Student: What surface does the binder cover on our target, an ArpU family transcriptional regulator?

Tutor: A largely hydrophobic loop near the end of the target sequence, and an acidic helical face beside it. Every structure and outcome here is a computational prediction, with no assay behind it.

Student: Here is the target: MQLFPEVDEKKTIRNTKNFLKKQLPKMMIQARVSSLSLKSPVISDMPSGSSCGNSNESNYIYMLQRQEEVQDVLNSIKAIKKIEQDILNSVYIEGKADWVVANQIGYSKARYQDLKNKALIDFACALEVYGVFLTVHL

And the starting minibinder, 76 residues long: DEEIARLLIEMLASYIYRAEKAKDREERLELVEELVPIFEAAKEILKASQGSQDSNYWALRRQVKAANKVVAEAQQ

Folding the sequences together gives this model.
């Protein structure tokens, strides 16, 4: 049996908040924009020689990568405790203020903050399965 | 470093494929054991380049993700 290294909680929480606040919104926009580009039916019945434009399908691959990344984040949230999922979904996916969420789940500000901090650490650990490393180890 | 990342991508892909095609558990465990230091080096690069939009970052991340699965399955 192997022991996991201890996590620097302060630095891990900081990294995870930054990821969820800055990177995730960009990933979601990029996934949606790329998806909209591919979902638009631009199919003509017949390719013609006059359409010699060399439109590269690299945007399709880029979109799929962004969609996969968003899905990995969502799956990592689903892998942690239900109360923790509710907190992270409400704050970072739905954009609710912390005090709103604390009231909704019926916890004091202090208890809510403890739960949120645990959720951020647990999420960071779950995300490592997908090759994203937010944890800092002592 | 881009050159190191490309090398690690290729090495990870090779070991992952060989481990998936291993004929028995013993061969798989040997391949996974050899994979581990490569996997750890790749994780350090991903940590250092967190948030990069570089194509080598994405390729390395995908290989590490696949390697995580192979390593986890071998430990069961």

Swaps are in the binder, and the residues they touch are the target's. We begin with p.Lys47Arg/p.Gln53Tyr. Lys47, on helix 2, rests against target Phe133, while the loop residue Gln53 only grazes target Gln30 and Tyr62.

Tutor: The pair is expected to help, and this mutant becomes the working design. The binder shifts. Arg47 keeps the Phe133 contact, forms a salt bridge with target Glu128 and hydrogen-bonds to the Thr135 backbone. Tyr53 lies against target Phe19 and Gln23, and binder Trp58 gains target Met27 and Val132. Better burial of aromatic rings may contribute, but neither swap is tested alone.

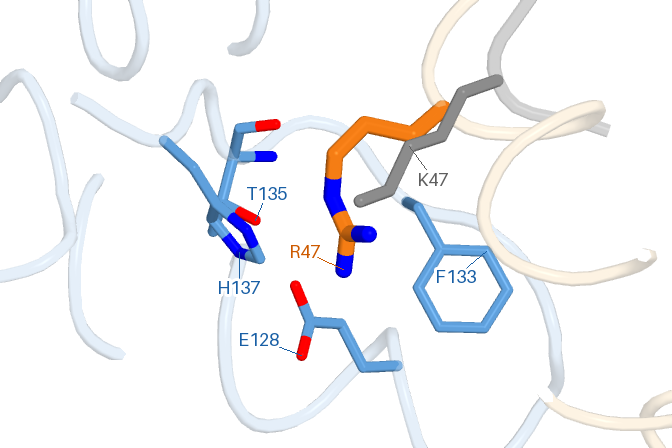
Binder swap p.Lys47Arg, with the old side chain gray, the new one orange, and target Glu128, Phe133, Thr135 and His137 blue. In every panel, a dashed line is a polar contact in that particular model; the text counts only contacts that most of the models share.

Student: What about p.Lys43Gly/p.Leu46Gln? Both old residues sit on helix 2 and press against target Phe133.

Tutor: That is predicted to be very harmful. Gly43 hardly reaches the ring, while Gln46 still touches it and hydrogen-bonds to the target's Gly131 backbone. The new bond probably cannot repay the lost nonpolar cover, and glycine may also loosen the helix.

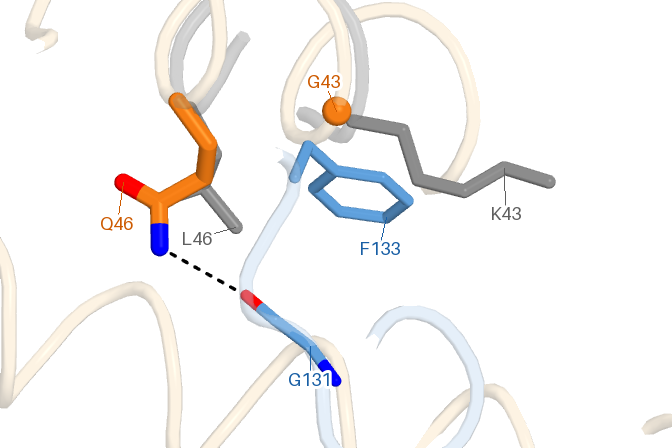
Swaps p.Lys43Gly/p.Leu46Gln beside target Gly131 and Phe133.

Student: And p.Gln50Asn/p.Tyr53Asn, in the binder's loop? Gln50 hydrogen-bonds to target Asn15 and touches Leu134; Tyr53 meets target Phe19 and Gln23.

Tutor: It is far inferior by the score. No reliable bound arrangement emerges, so the new contacts are unknown. Losing the large aromatic side chain is a plausible cause, though the swaps cannot be separated.

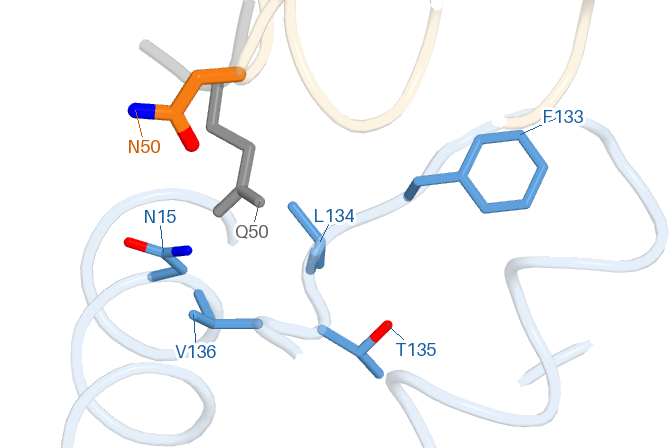
Swap p.Gln50Asn near target Asn15, Phe133 and Leu134.

Student: Next is p.Lys43Met/p.Tyr57Trp. Lys43 leans on target Phe133, and Tyr57, on helix 3, just brushes target Gly131, Val132 and Phe133.

Tutor: These swaps are expected to hurt badly. The binder cannot be placed with confidence, so there are no contacts to explain why.

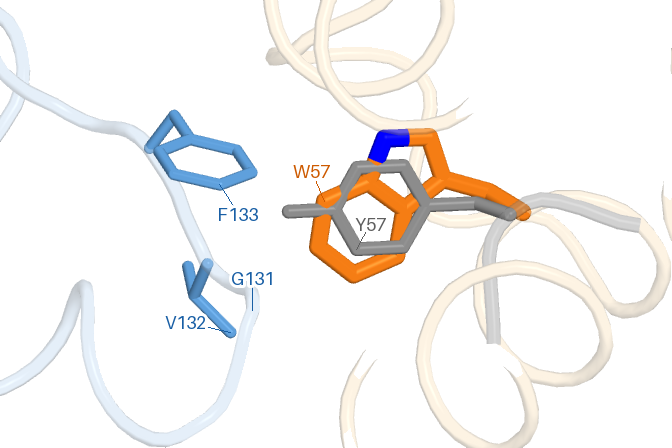
Swap p.Tyr57Trp with target Gly131, Val132 and Phe133.

Student: Consider p.Gln50Ala/p.Tyr53Phe/p.Tyr57Phe/p.Lys65Ile. Gln50 meets target Asn15 and Leu134, Tyr53 meets Phe19 and Gln23, and Tyr57 skims the target loop. Lys65, on helix 3, forms salt bridges with target Glu68 and Asp72 and lies along Tyr130.

Tutor: The combination is predicted to be strongly harmful. The binder moves, setting Phe53 against target Phe19, Met27, Glu69 and Val132. Ala50 loses the Asn15 bond, Phe57 has no consistent partner, and Ile65 keeps only Tyr130. Stripping away polar groups, especially the lysine's charge, may cost more than the new packing returns.

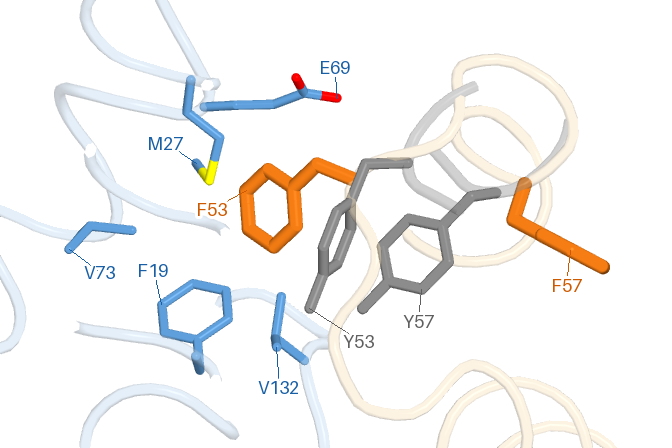
Swaps p.Tyr53Phe/p.Tyr57Phe with target Phe19, Met27, Glu69 and Val132, the old binder overlaid on the new pose.

Student: How does p.Lys65Phe/p.Asn68Met fare? Lys65 pairs with target Glu68 and Asp72, and binder Asn68, a helical turn along, hydrogen-bonds to the target's Val129 backbone.

Tutor: It is inferior by the score. Phe65 rests on target Tyr130 and Met68 on Val129, but those salt bridges and the hydrogen bond are gone. The likelier culprit is an uncharged ring facing acidic side chains.

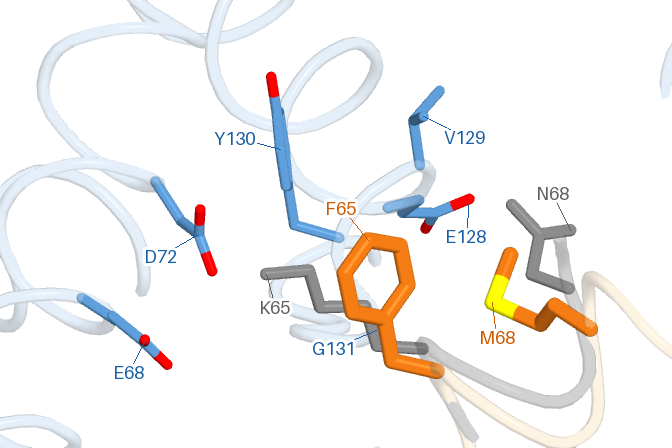
Swaps p.Lys65Phe/p.Asn68Met facing target Glu68, Asp72, Val129 and Tyr130.

Student: Now p.Arg47Lys/p.Gln50Asn/p.Tyr57Lys/p.Asn68Met. On the target, Arg47 engages Glu128, Phe133 and Thr135; Gln50 meets Asn15 and Leu134; Tyr57 grazes the loop; and Asn68 bonds to the Val129 backbone.

Tutor: This mutant is superior by the score and becomes the working design. Lys47 retains only Phe133, Asn50 still bonds to Asn15, Lys57 makes no lasting contact, and Met68 spans target Val129 and Phe133. Meanwhile binder Tyr53 leaves Phe19 and Gln23 to lie on target Val132 and hydrogen-bond to the backbone at Gly131 and Phe133. That closer grip on the target loop may outweigh the arginine's lost contacts, though no single swap can take the credit.

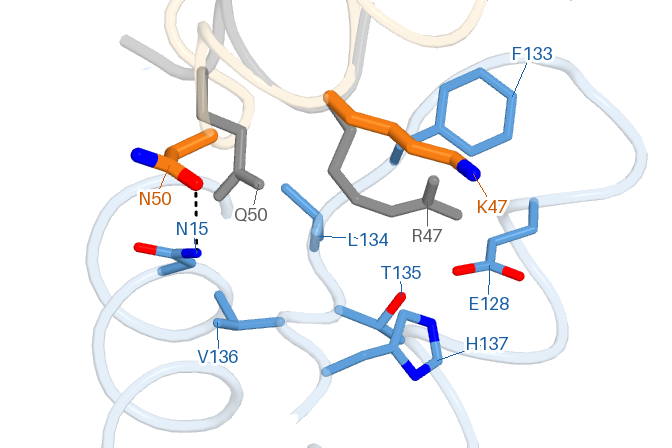
Swaps p.Arg47Lys/p.Gln50Asn with target Asn15, Glu128, Phe133 and Thr135.

Student: From there, what of p.Asn50Asp/p.Tyr53Val/p.Arg62Tyr/p.Met68Val? Asn50, Tyr53 and Met68 have the contacts you just described. Arg62, on helix 3, touches target Gln65 and pairs with Glu69, but sits near the similarly charged Arg66.

Tutor: It is expected to hurt greatly, and no dependable complex is predicted. Valine is probably too short to replace either the tyrosine or the methionine against the target loop, and Tyr62 cannot form a salt bridge.

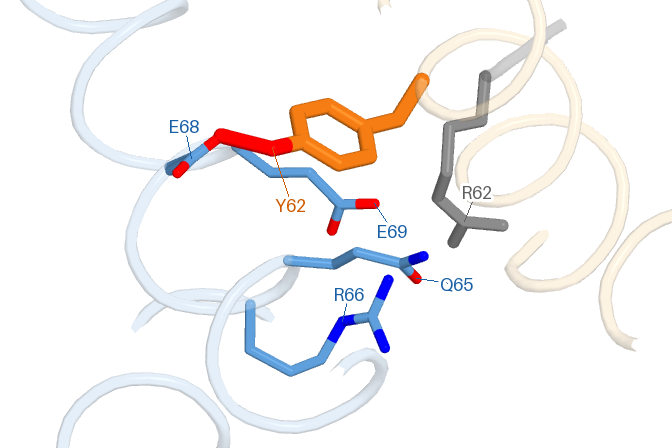
Swap p.Arg62Tyr beside target Gln65, Arg66, Glu68 and Glu69.

Student: And p.Asn50Pro/p.Asn56His/p.Lys57Tyr/p.Met68Asn? Asn50 bonds to target Asn15, Met68 covers Val129 and Phe133, and binder Asn56 and Lys57 have no regular partners.

Tutor: That set is far inferior by the score, with the binder's placement uncertain. Proline lacks the side-chain amide and may distort the binder's loop, while Asn68 offers less nonpolar surface.

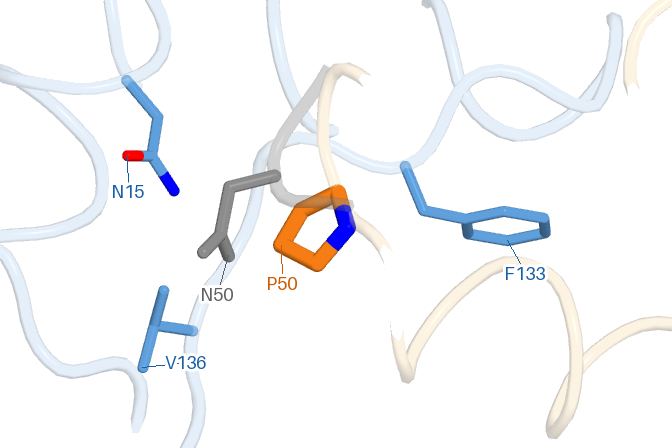
Swap p.Asn50Pro near target Asn15, Phe133 and Val136.

Student: Back on helix 2, we have p.Lys43Asp/p.Lys47Ser. Both lysines lie against target Phe133.

Tutor: The pair is predicted to be severely harmful and yields no trustworthy pose. Lysine's long hydrocarbon stem can cover an aromatic ring, which short, polar aspartate and serine probably do poorly.

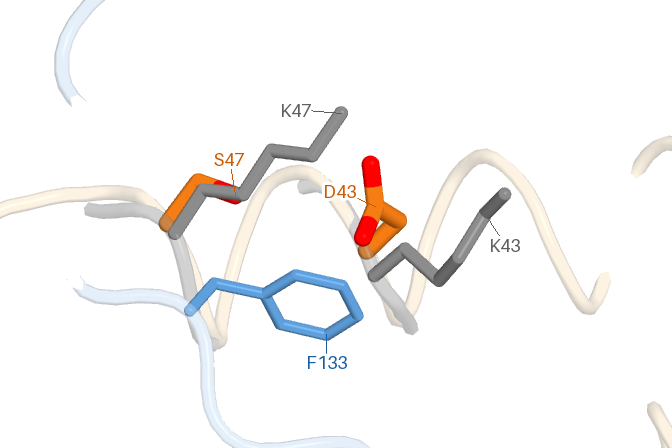
Swaps p.Lys43Asp/p.Lys47Ser with target Phe133, the mutant overlaid on the earlier design's pose.

Student: What happens with p.Lys47Tyr/p.Lys65Ser? Lys47 touches target Phe133, and Lys65 reaches Glu68, Asp72 and Tyr130.

Tutor: Together they are expected to hurt a great deal. Tyr47 keeps Phe133 and adds hydrogen bonds to target Glu128 and His137, while Ser65 touches Tyr130 and bonds to the Val129 backbone. Binder Arg62 picks up target Glu68, yet losing Lys65's salt bridges plausibly outweighs all these gains.

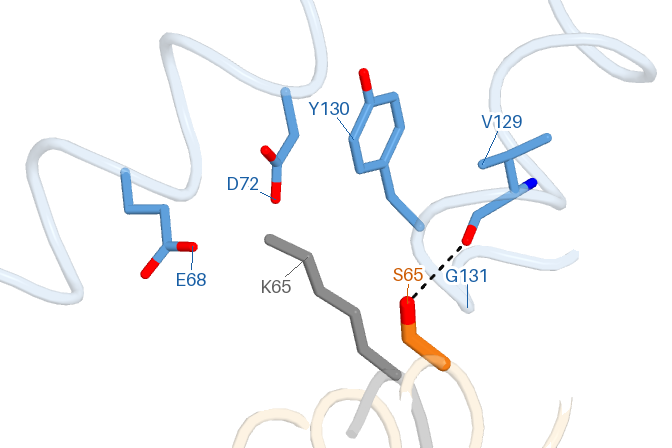
Swap p.Lys65Ser facing target Glu68, Asp72, Val129 and Tyr130.

Student: Take p.Asn50Asp/p.Tyr53Pro. Asn50 bonds to target Asn15, and Tyr53 holds the target loop from Gly131 to Phe133.

Tutor: By the score it is far inferior, and the model settles on no clear arrangement. Proline has neither tyrosine's reach nor its hydroxyl, and aspartate's charge may be an added burden.

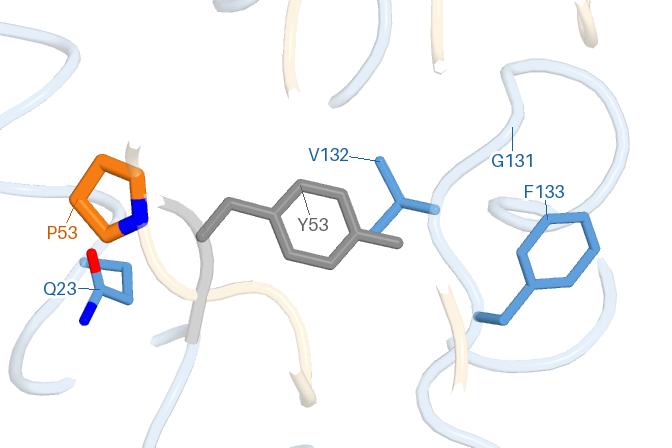
Swap p.Tyr53Pro with target Gln23, Gly131, Val132 and Phe133.

Student: How about p.Arg61Gln/p.Met68Val? Arg61, on helix 3, pairs with target Asp72, bonds to the Tyr130 backbone and lies across Gly131 and Val132. Met68 covers target Val129 and Phe133.

Tutor: This is predicted to be very harmful. Gln61 keeps the backbone bond and Val132 but loses the salt bridge, and Val68 scarcely reaches target Glu128 and Val129. Binder Tyr53 also loses its bond to Gly131. Both charge and side-chain length seem to matter, in unknown shares.

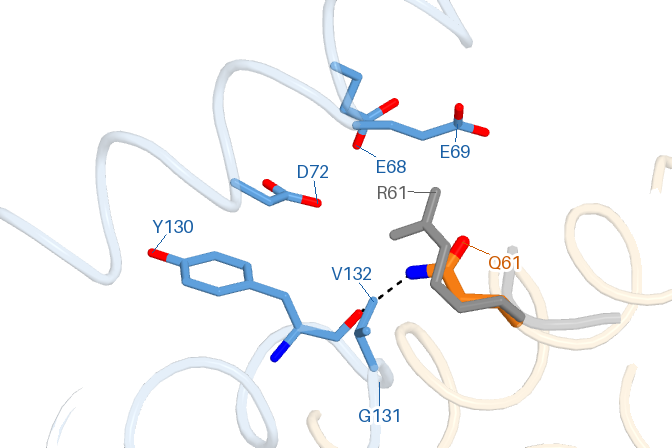
Swap p.Arg61Gln near target Asp72, Tyr130, Gly131 and Val132.

Student: Then comes p.Ile38Leu/p.Tyr53Gly/p.Arg62Lys/p.Met68Asn. Ile38, on helix 2, has no stable target contact. Tyr53 and Met68 sit against the target loop, and Arg62 meets target Gln65 and Glu69.

Tutor: The mutant is expected to hurt substantially, and its contacts cannot be read reliably. Leu38 and Lys62 are conservative replacements, so suspicion falls more on removing the tyrosine and methionine.

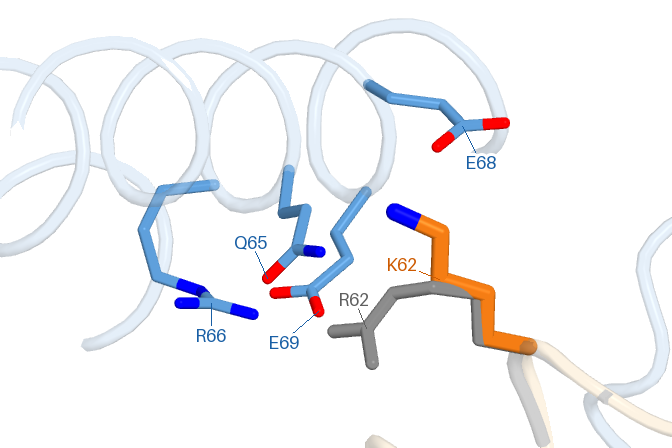
Swap p.Arg62Lys with target Gln65, Arg66 and Glu69, the mutant superimposed on the earlier design's pose.

Student: And p.Tyr53Ser/p.Arg62Lys/p.Ala67Gly/p.Met68Tyr? Again Tyr53 and Met68 meet the target loop and Arg62 pairs with Glu69. Binder Ala67 has no consistent partner.

Tutor: It is much inferior by the score, with no convincing pose. Serine's hydroxyl probably cannot reach where tyrosine's does, glycine may weaken helix 3, and a rigid ring may fit less well than flexible methionine.

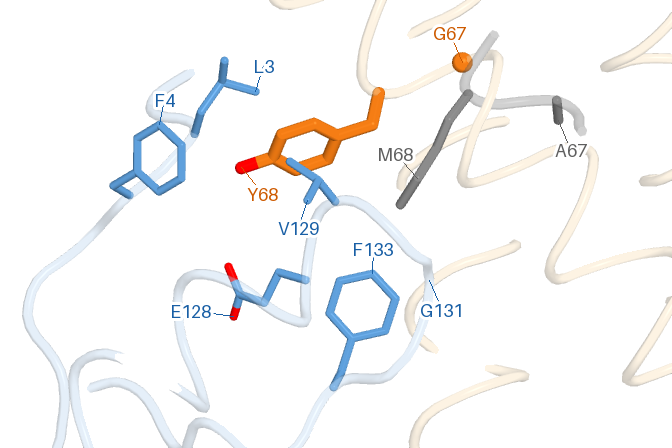
Swaps p.Ala67Gly/p.Met68Tyr near target Leu3, Phe4, Val129 and Phe133.

Student: What about p.Leu46Trp/p.Trp58Met/p.Arg62Gln/p.Lys65Val? Leu46 touches target Phe133, and Trp58, on helix 3, nestles against Met27, Glu69 and Val132. Arg62 and Lys65 pair with the target's acidic helix.

Tutor: These swaps are predicted to be highly harmful, leaving the bound structure in doubt. Removing positive charges opposite an acidic surface is probably costly, and the size changes at binder positions 46 and 58 may spoil the packing.

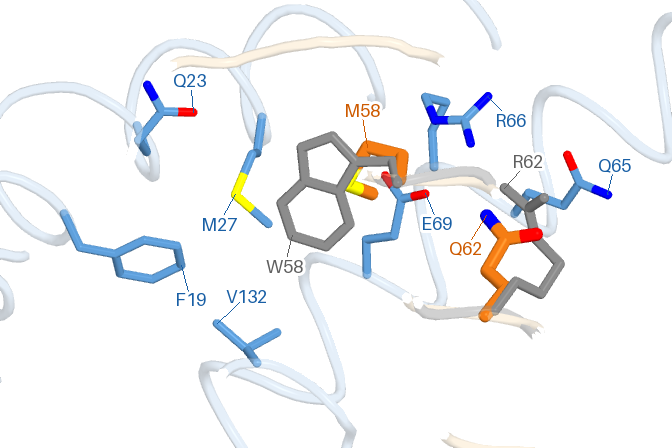
Swaps p.Trp58Met/p.Arg62Gln with target Met27, Gln65, Glu69 and Val132, the mutant placed on the earlier design's pose.

Student: And p.Leu46Lys/p.Ser52Asn/p.Tyr53Met/p.Lys65Glu? Leu46 meets target Phe133, Ser52 in the binder's loop brushes Gln23, Tyr53 bonds to the target loop, and Lys65 pairs with Glu68 and Asp72.

Tutor: That is expected to hurt severely, and no credible placement appears. Glu65 would likely repel the target's acids, and methionine cannot reproduce tyrosine's side-chain hydrogen bonds.

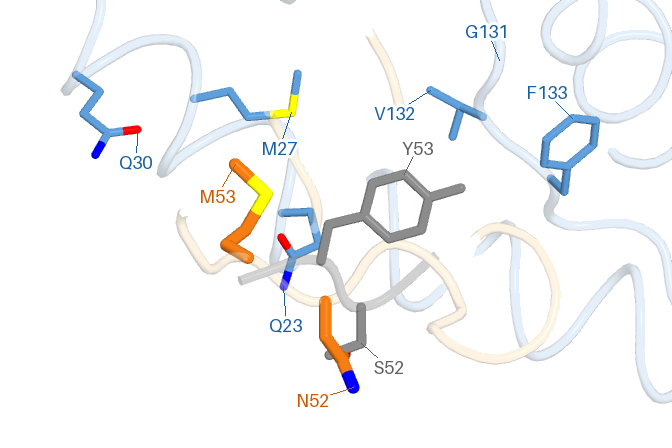
Swaps p.Ser52Asn/p.Tyr53Met with target Gln23, Gly131, Val132 and Phe133, the mutant overlaid on the earlier design's pose.

Student: Which design comes out best overall?

Tutor: The working design carrying p.Gln50Asn/p.Gln53Tyr/p.Tyr57Lys/p.Asn68Met, with position 47 back at lysine. It is far superior to the start by the score, and its interface is predicted with confidence.

Its sequence is: DEEIARLLIEMLASYIYRAEKAKDREERLELVEELVPIFEAAKEILKASNGSYDSNKWALRRQVKAAMKVVAEAQQ

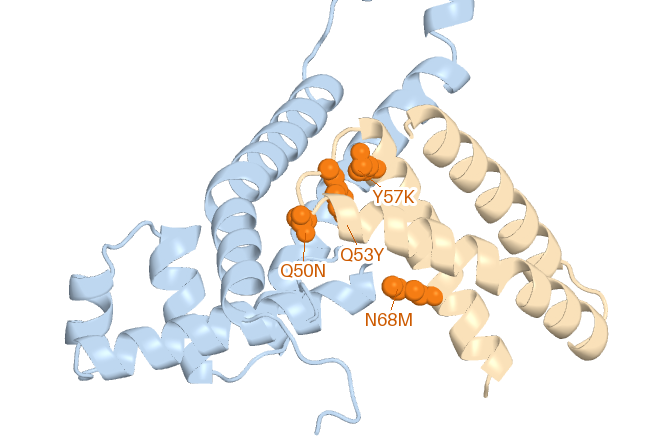
The whole final complex, with the target pale blue, the binder pale orange, and side chains that differ from the start as orange spheres.

Student: So what does this target want from a binder?

Tutor: The predictions favor surrounding target Phe133 with nonpolar surface, supplied by binder Leu46, Val64, Met68 and the stems of Lys43 and Lys47. In the binder's loop, they favor a tyrosine at 53, which both packs and hydrogen-bonds against the target loop, and an amide at 50 for target Asn15. Binder Trp58 provides a broad ring over target Met27 and Val132. Opposite target Glu68, Glu69 and Asp72, they favor long, positive side chains: Arg61, Arg62 and Lys65.

They argue against short or acidic residues around target Phe133, replacing binder Tyr53, and removing the positive charge at binder positions 61 or 65, even when new contacts appear elsewhere. Because every mutant combines swaps, each of these preferences remains an inference.